# Fitting an antibody Fv to an acidic, aromatic protein surface

Carboxylates are costly to bury without polar partners, while exposed aromatic and aliphatic groups favor nonpolar cover. This site on a protein kinase from Armatimonadota mixed both across a helix and nearby loops. All structures and binding effects here were computational predictions, with no experimental measurements behind them.

Target: MTSEDKAVEAEVLAITRKMLHAMYTADPEAHRAHSTEDMSAFEWYIAPYRVDGLDFHLDLIRGGGNGSPSRLDMLTPRVQVHGDTAIVCYTLLKTTLSATGPAEFSRINETRVFVKQDGVWKMAHLHKSPAA

Starting Fv: VH: DVQLQESGPSLVKPSQTLSLTCSVTGDSVKLGLWSWIRKFPGNRLEYMGYVIGKGFTRYNPSLKSRISITRDTSKNQYYLDLNSVTTEDTATYYCANILAYYWGQGTLVTVSA VL: DIVLTQSPATLSVTPGNSVSLSCRASQSVYRSLHWYQQKSHESPRLLIKYASTLESGIPSRFRGRGRGTRFRLSINSVETEDFGMYFCQQSREGIITFGGGTKLEIK

Binder residues are marked HC (heavy chain) or LC (light chain), and unmarked residues belong to the target. Numbering is sequential along each chain. Each trial was built on and compared with the parent, the best design up to that point.

## Trial 1: HC Y101F, LC R92F

Predicted binding improved greatly. In CDR-H3, HC F101 settled against target Y49, where the tyrosine had made no steady contact. In CDR-L3, LC R92 gave up a salt bridge to E37, and the phenylalanine lay across D38, D52 and G53. Broader ring contact may have outweighed an exposed ion pair, but neither change was isolated. Both were carried forward.

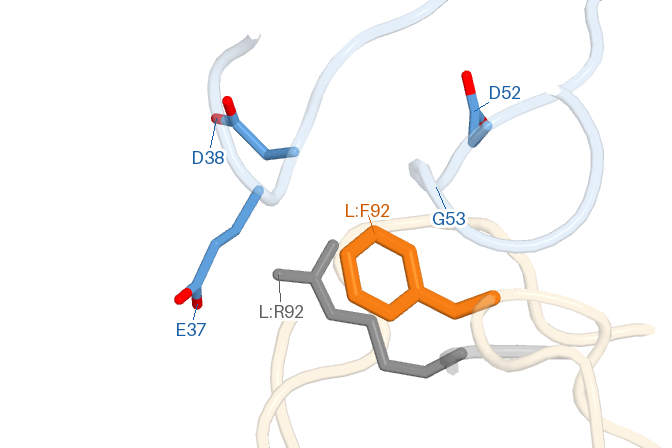
LC R92F near target E37, D38, D52 and G53, with the old binder laid onto the new pose (old side chain gray, new orange, target blue). The close-ups each come from a single predicted structure, whose polar contacts are dashed; the discussion ignores those that don't recur across predictions.

## Trial 2: HC G32S, G53D, F56K

This variant ranked far lower. HC S32 in CDR-H1 hydrogen-bonded to target Y49, while HC D53 in CDR-H2 only grazed G63 and G64. HC K56 lost the ring's contact with D59 and remained beside R62, where like charges may have repelled. The parent stayed.

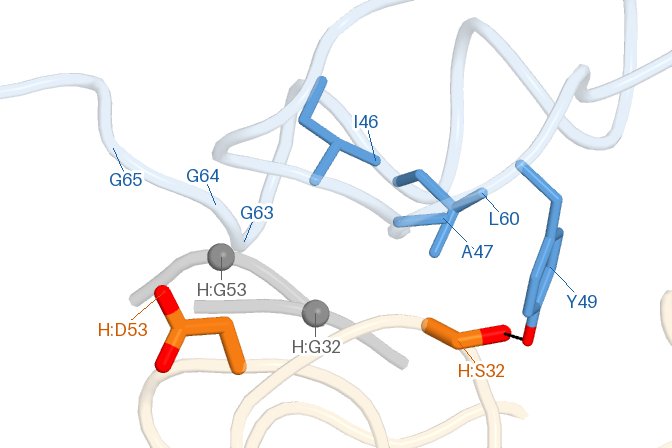
HC G32S and G53D near target I46, Y49, G63 and G64.

## Trial 3: HC L33F, F56Y

Predicted binding was essentially unchanged, so neither change was kept. HC F33 in CDR-H1 reached target I46 in addition to F56. HC Y56 touched D59 and R62 as phenylalanine had, with no evident use for its hydroxyl.

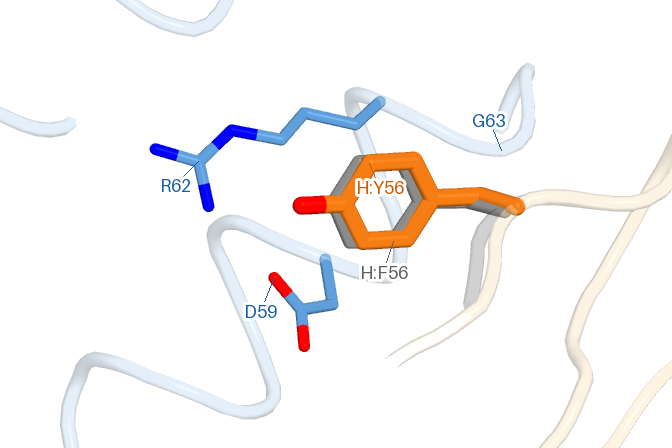
HC F56Y beside target D59, R62 and G63.

## Trial 4: HC L33F, F101I; LC Y50G

Predicted affinity fell sharply, and the variant was dropped. In a shifted pose, HC F33 met target Y49, V51 and F56, but HC I101 and LC G50 in CDR-L2 had no steady partners. Both replaced rings had rested against Y49, and LC Y50 had also hydrogen-bonded to the R50 backbone. Since HC L33F was tolerated earlier, losing this aromatic cover was the likelier cause.

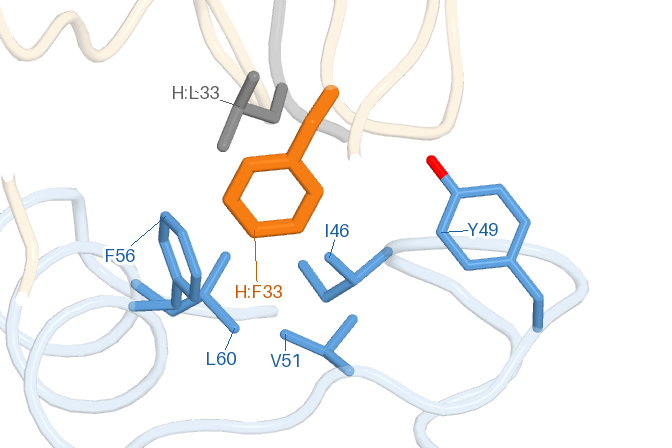
HC L33F among target I46, Y49, V51, F56 and L60.

## Trial 5: HC G32V, Y102I; LC G94V

The design ranked level with the parent, which was retained. HC V32 kept the backbone hydrogen bond to target Y45 and added side-chain contact with Y45 and I46. HC I102 lost only a faint touch on P48. LC V94 traded a backbone hydrogen bond to D55 for contact with D55 and F56, so gains and losses may have cancelled.

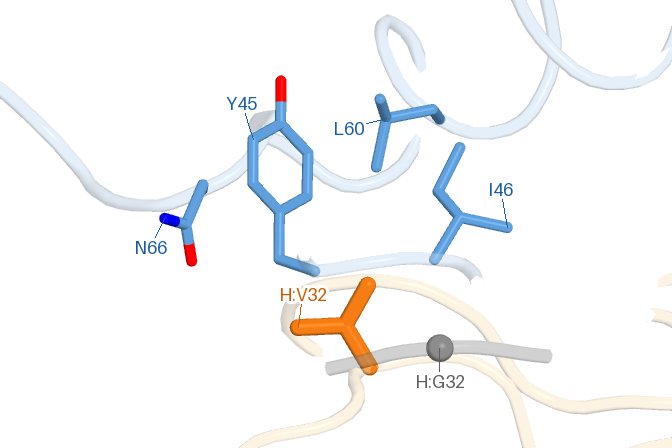
HC G32V near target Y45, I46, L60 and N66.

## Trial 6: HC I52M, R58N; LC E93I

This combination ranked far below the parent and could not be placed reliably on the target. In the parent's CDR-H2, HC I52 lay against target D59 and L60, and HC R58 formed a salt bridge with D59; LC E93 was peripheral. Disrupting that grip on the helix was a plausible cause, though no new contacts could be read. Nothing was kept.

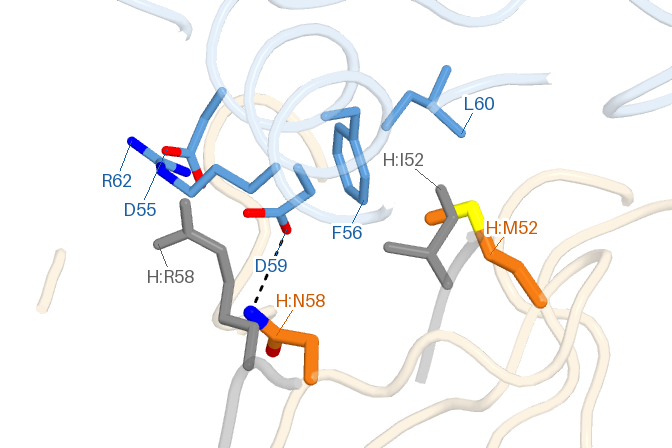
HC I52M and R58N with target D55, F56, D59, L60 and R62.

## Trial 7: HC F56S, F101M; LC F92L

Predicted binding was greatly reduced, and the variant was discarded. No dependable pose emerged after the removal of rings facing target D59 and R62 (HC F56), Y49 (HC F101) and the D52 region (LC F92). Their combined surface probably mattered, but individual costs could not be separated.

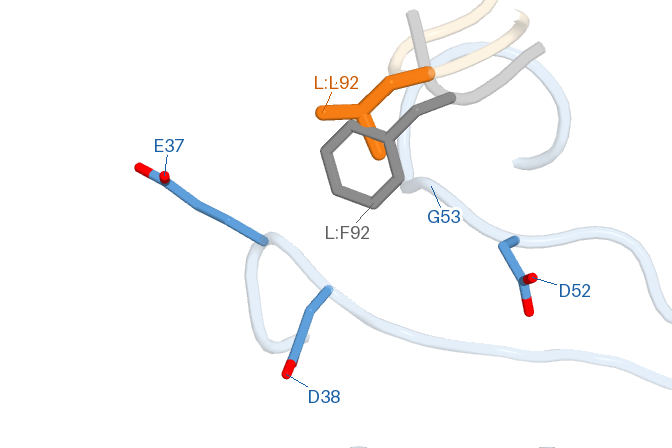
LC F92L near target E37, D38, D52 and G53, with the variant laid onto the parent's pose.

## Trial 8: HC L31I, I52T, K54L

Predicted affinity dropped steeply, leaving the parent in place. HC I31 in CDR-H1 moved from target Y45 to I46 and P48. HC T52 still met D59 and L60, though with less nonpolar surface. HC L54 touched I61 and lost the lysine's backbone hydrogen bond to G63. The pose shift also separated HC F101 from Y49, so the cost may have spread beyond the changed loops.

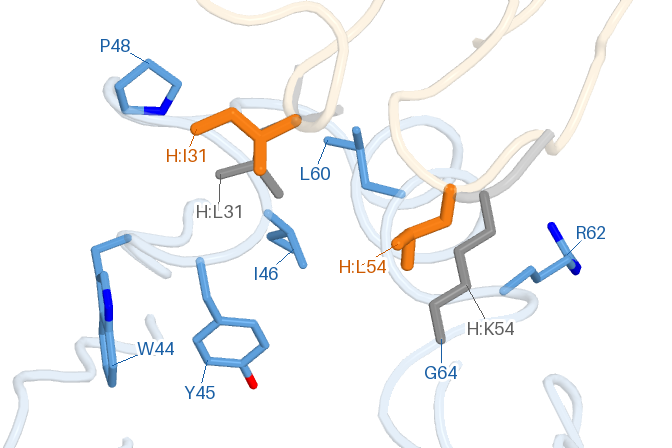
HC K54L and L31I near target Y45, I46, P48 and L60, with the old binder laid onto the new pose.

## Trial 9: HC A100S; LC F92R, E93G

The ranking hardly moved, and the parent stayed. HC S100 and LC G93 remained marginal, like the residues they replaced. LC R92 lost the ring's close contacts and only brushed target E37, D52, G53 and F56. Tolerating this reversion hinted that HC F101 mattered more in trial 1, although the accompanying changes could have compensated.

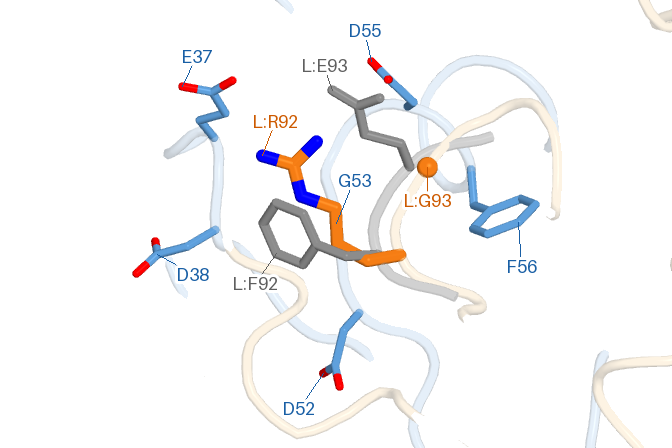
LC F92R and E93G near target E37, D38, D52, G53, D55 and F56.

## Trial 10: HC G53F, R58S; LC I96L

These changes ranked much lower and were not adopted. HC F53 reached target Y45 and I46, where glycine had sat loosely near L60 and G63. HC S58 offered D59 a hydrogen bond in place of a salt bridge, and LC L96 in CDR-L3 drew back from F56. The pose shifted, perhaps through added bulk and weaker charge pairing.

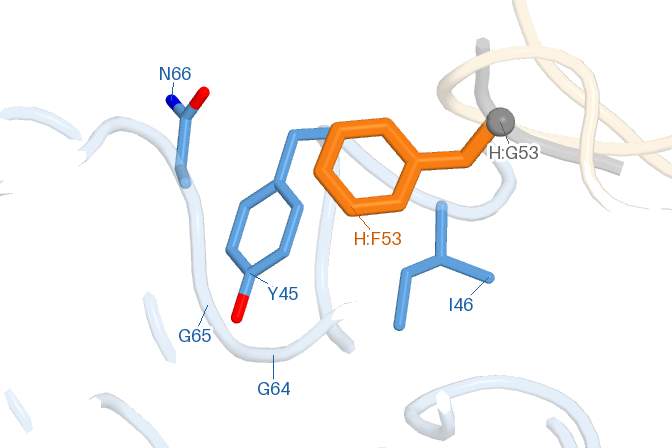
HC G53F near target Y45, I46 and N66, with the old binder laid onto the new pose.

## Trial 11: LC S91Y, F92V

Predicted affinity held steady, and neither change was carried forward. LC Y91 met target F56, which serine had only skimmed, while LC V92 kept D52 but lost D38 and G53. One ring may have made up for the other within CDR-L3.

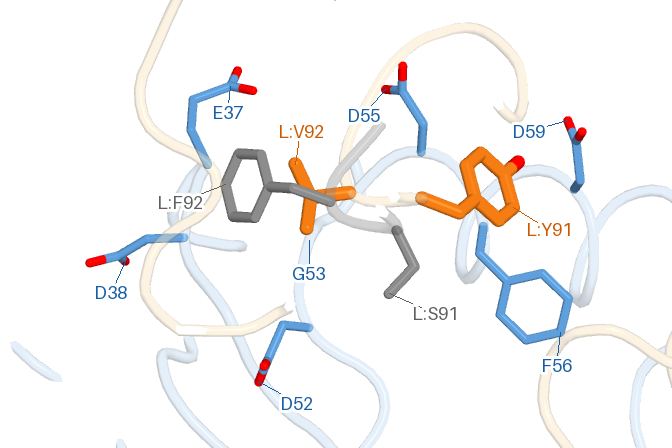
LC F92V and S91Y near target D38, D52, G53 and F56.

## Trial 12: HC L33M, Y50F; LC I96T

A large reduction in predicted binding followed, so the parent stayed. HC M33 retained target F56. HC F50 in CDR-H2 lost F56 and, lacking a hydroxyl, its hydrogen bond to D59. LC T96 also let go of F56, and the pose shifted. Poorer cover of that ring and a missing donor for the carboxylate could both have contributed.

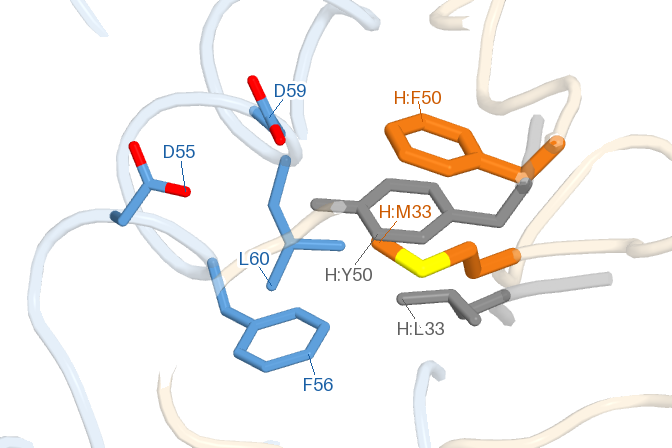
HC Y50F and L33M beside target D55, F56, D59 and L60.

## Trial 13: HC L33F; LC R31S, E93S

The variant ranked higher and became the parent, keeping all its changes. HC F33 bridged target I46 and F56, where leucine had reached only F56. LC S31 in CDR-L1 came faintly within reach of R50 and D52, unlike the unengaged arginine, and LC S93 stayed at the fringe of D55 and F56. LC Y50 gained contact with R50.

Because HC L33F had brought no gain in trial 3, the serines may have helped by removing like charges near R50 and D55. The contacts alone did not establish this.

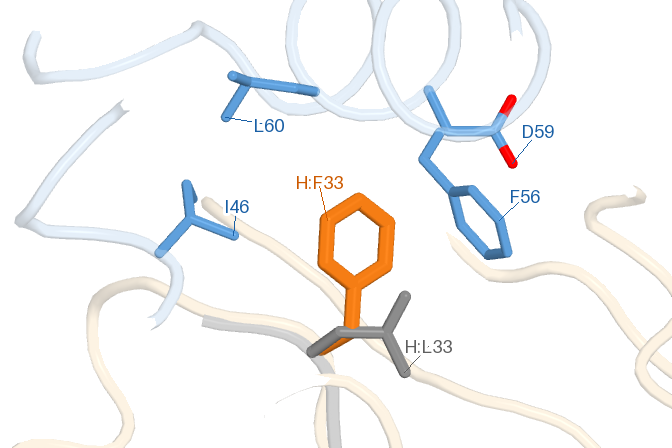
HC L33F among target I46, F56, D59 and L60.

## Trial 14: HC I52V, F56L

Predicted binding stayed about the same, and the parent was retained. HC V52 kept target D59 but no longer reached L60, while HC L56 preserved contact with D59 and R62. Somewhat smaller nonpolar side chains apparently sufficed along this part of the helix.

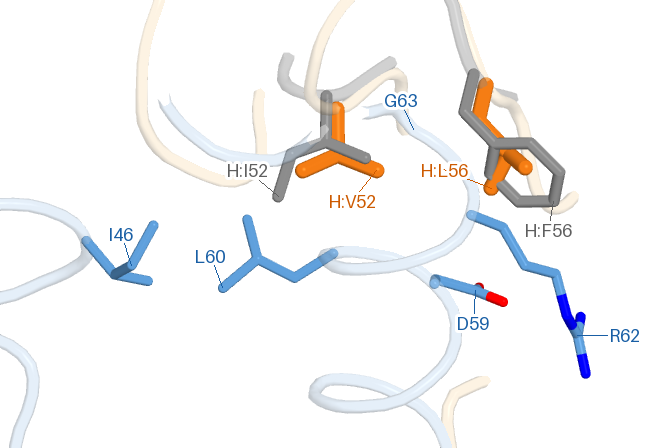
HC F56L and I52V near target D59, L60 and R62.

## Trial 15: HC G53R; LC S32Y, I96L

Predicted affinity fell substantially, and the changes were discarded. HC R53 reached target Y45 and I46, hydrogen-bonding to the Y45 backbone. LC Y32 in CDR-L1 exchanged serine's hydrogen bond to D52 for one to the D38 backbone and lay over D38, D52 and G53. LC L96 still touched F56. The larger side chains may have forced the accompanying pose shift, which cost HC F33 its I46 contact and HC K54 its bond to G63.

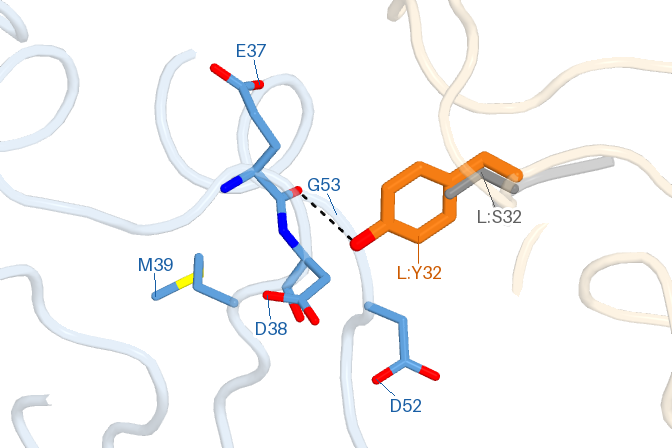
LC S32Y near target D38, D52 and G53, with the old binder laid onto the new pose.

## Trial 16: HC L31Y, Y50K; LC S32G

The design ranked far lower and was not kept. HC Y31 retained target Y45 and N66 and added a hydrogen bond to N66. HC K50 formed a salt bridge with D59 but lost F56, and LC G32 lost the hydrogen bond to D52. The new polar contacts apparently could not repay those losses.

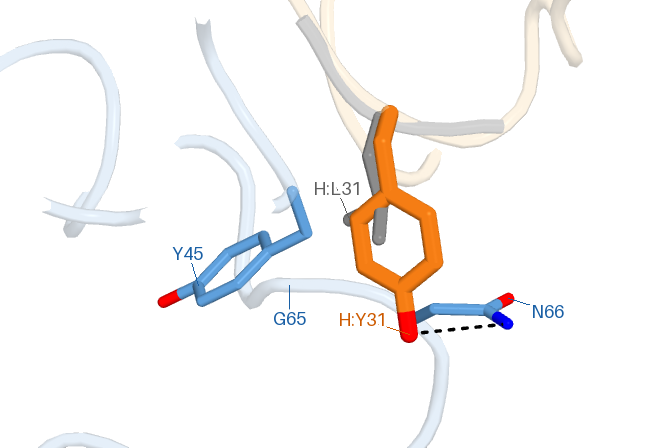
HC L31Y beside target Y45, G65 and N66.

## What this target wants from a binder

The best design came from trial 13 and ranked far above the start, with a confidently predicted interface. It carried HC L33F and Y101F with LC R31S, R92F and E93S.

Final Fv: VH: DVQLQESGPSLVKPSQTLSLTCSVTGDSVKLGFWSWIRKFPGNRLEYMGYVIGKGFTRYNPSLKSRISITRDTSKNQYYLDLNSVTTEDTATYYCANILAFYWGQGTLVTVSA VL: DIVLTQSPATLSVTPGNSVSLSCRASQSVYSSLHWYQQKSHESPRLLIKYASTLESGIPSRFRGRGRGTRFRLSINSVETEDFGMYFCQQSFSGIITFGGGTKLEIK

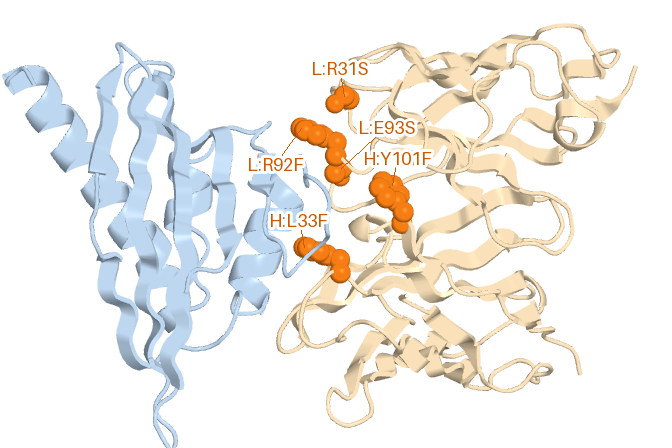
The final complex, with the target pale blue, the binder pale orange and side chains that differ from the start as orange spheres.

The predictions favored nonpolar cover for the target's rings: HC F101 and LC Y50 at Y49, and HC F33, Y50 and L99 with LC I96 at F56. The carboxylates were best served by polar partners, with HC Y50 and R58 at D59 and LC S32 at D52. HC positions 52 and 56 suited nonpolar side chains of moderate or larger size, while LC position 92 was more permissive. Small, neutral residues were favored at LC positions 31 and 93.

The predictions argued against stripping the rings from target Y49, replacing HC Y50, G53 or R58, and putting a positive charge at HC position 56 beside R62. These preferences came from grouped changes and remain inferences. New contacts were repeatedly insufficient when the existing hold on target Y49, D52, F56 or D59 was disturbed.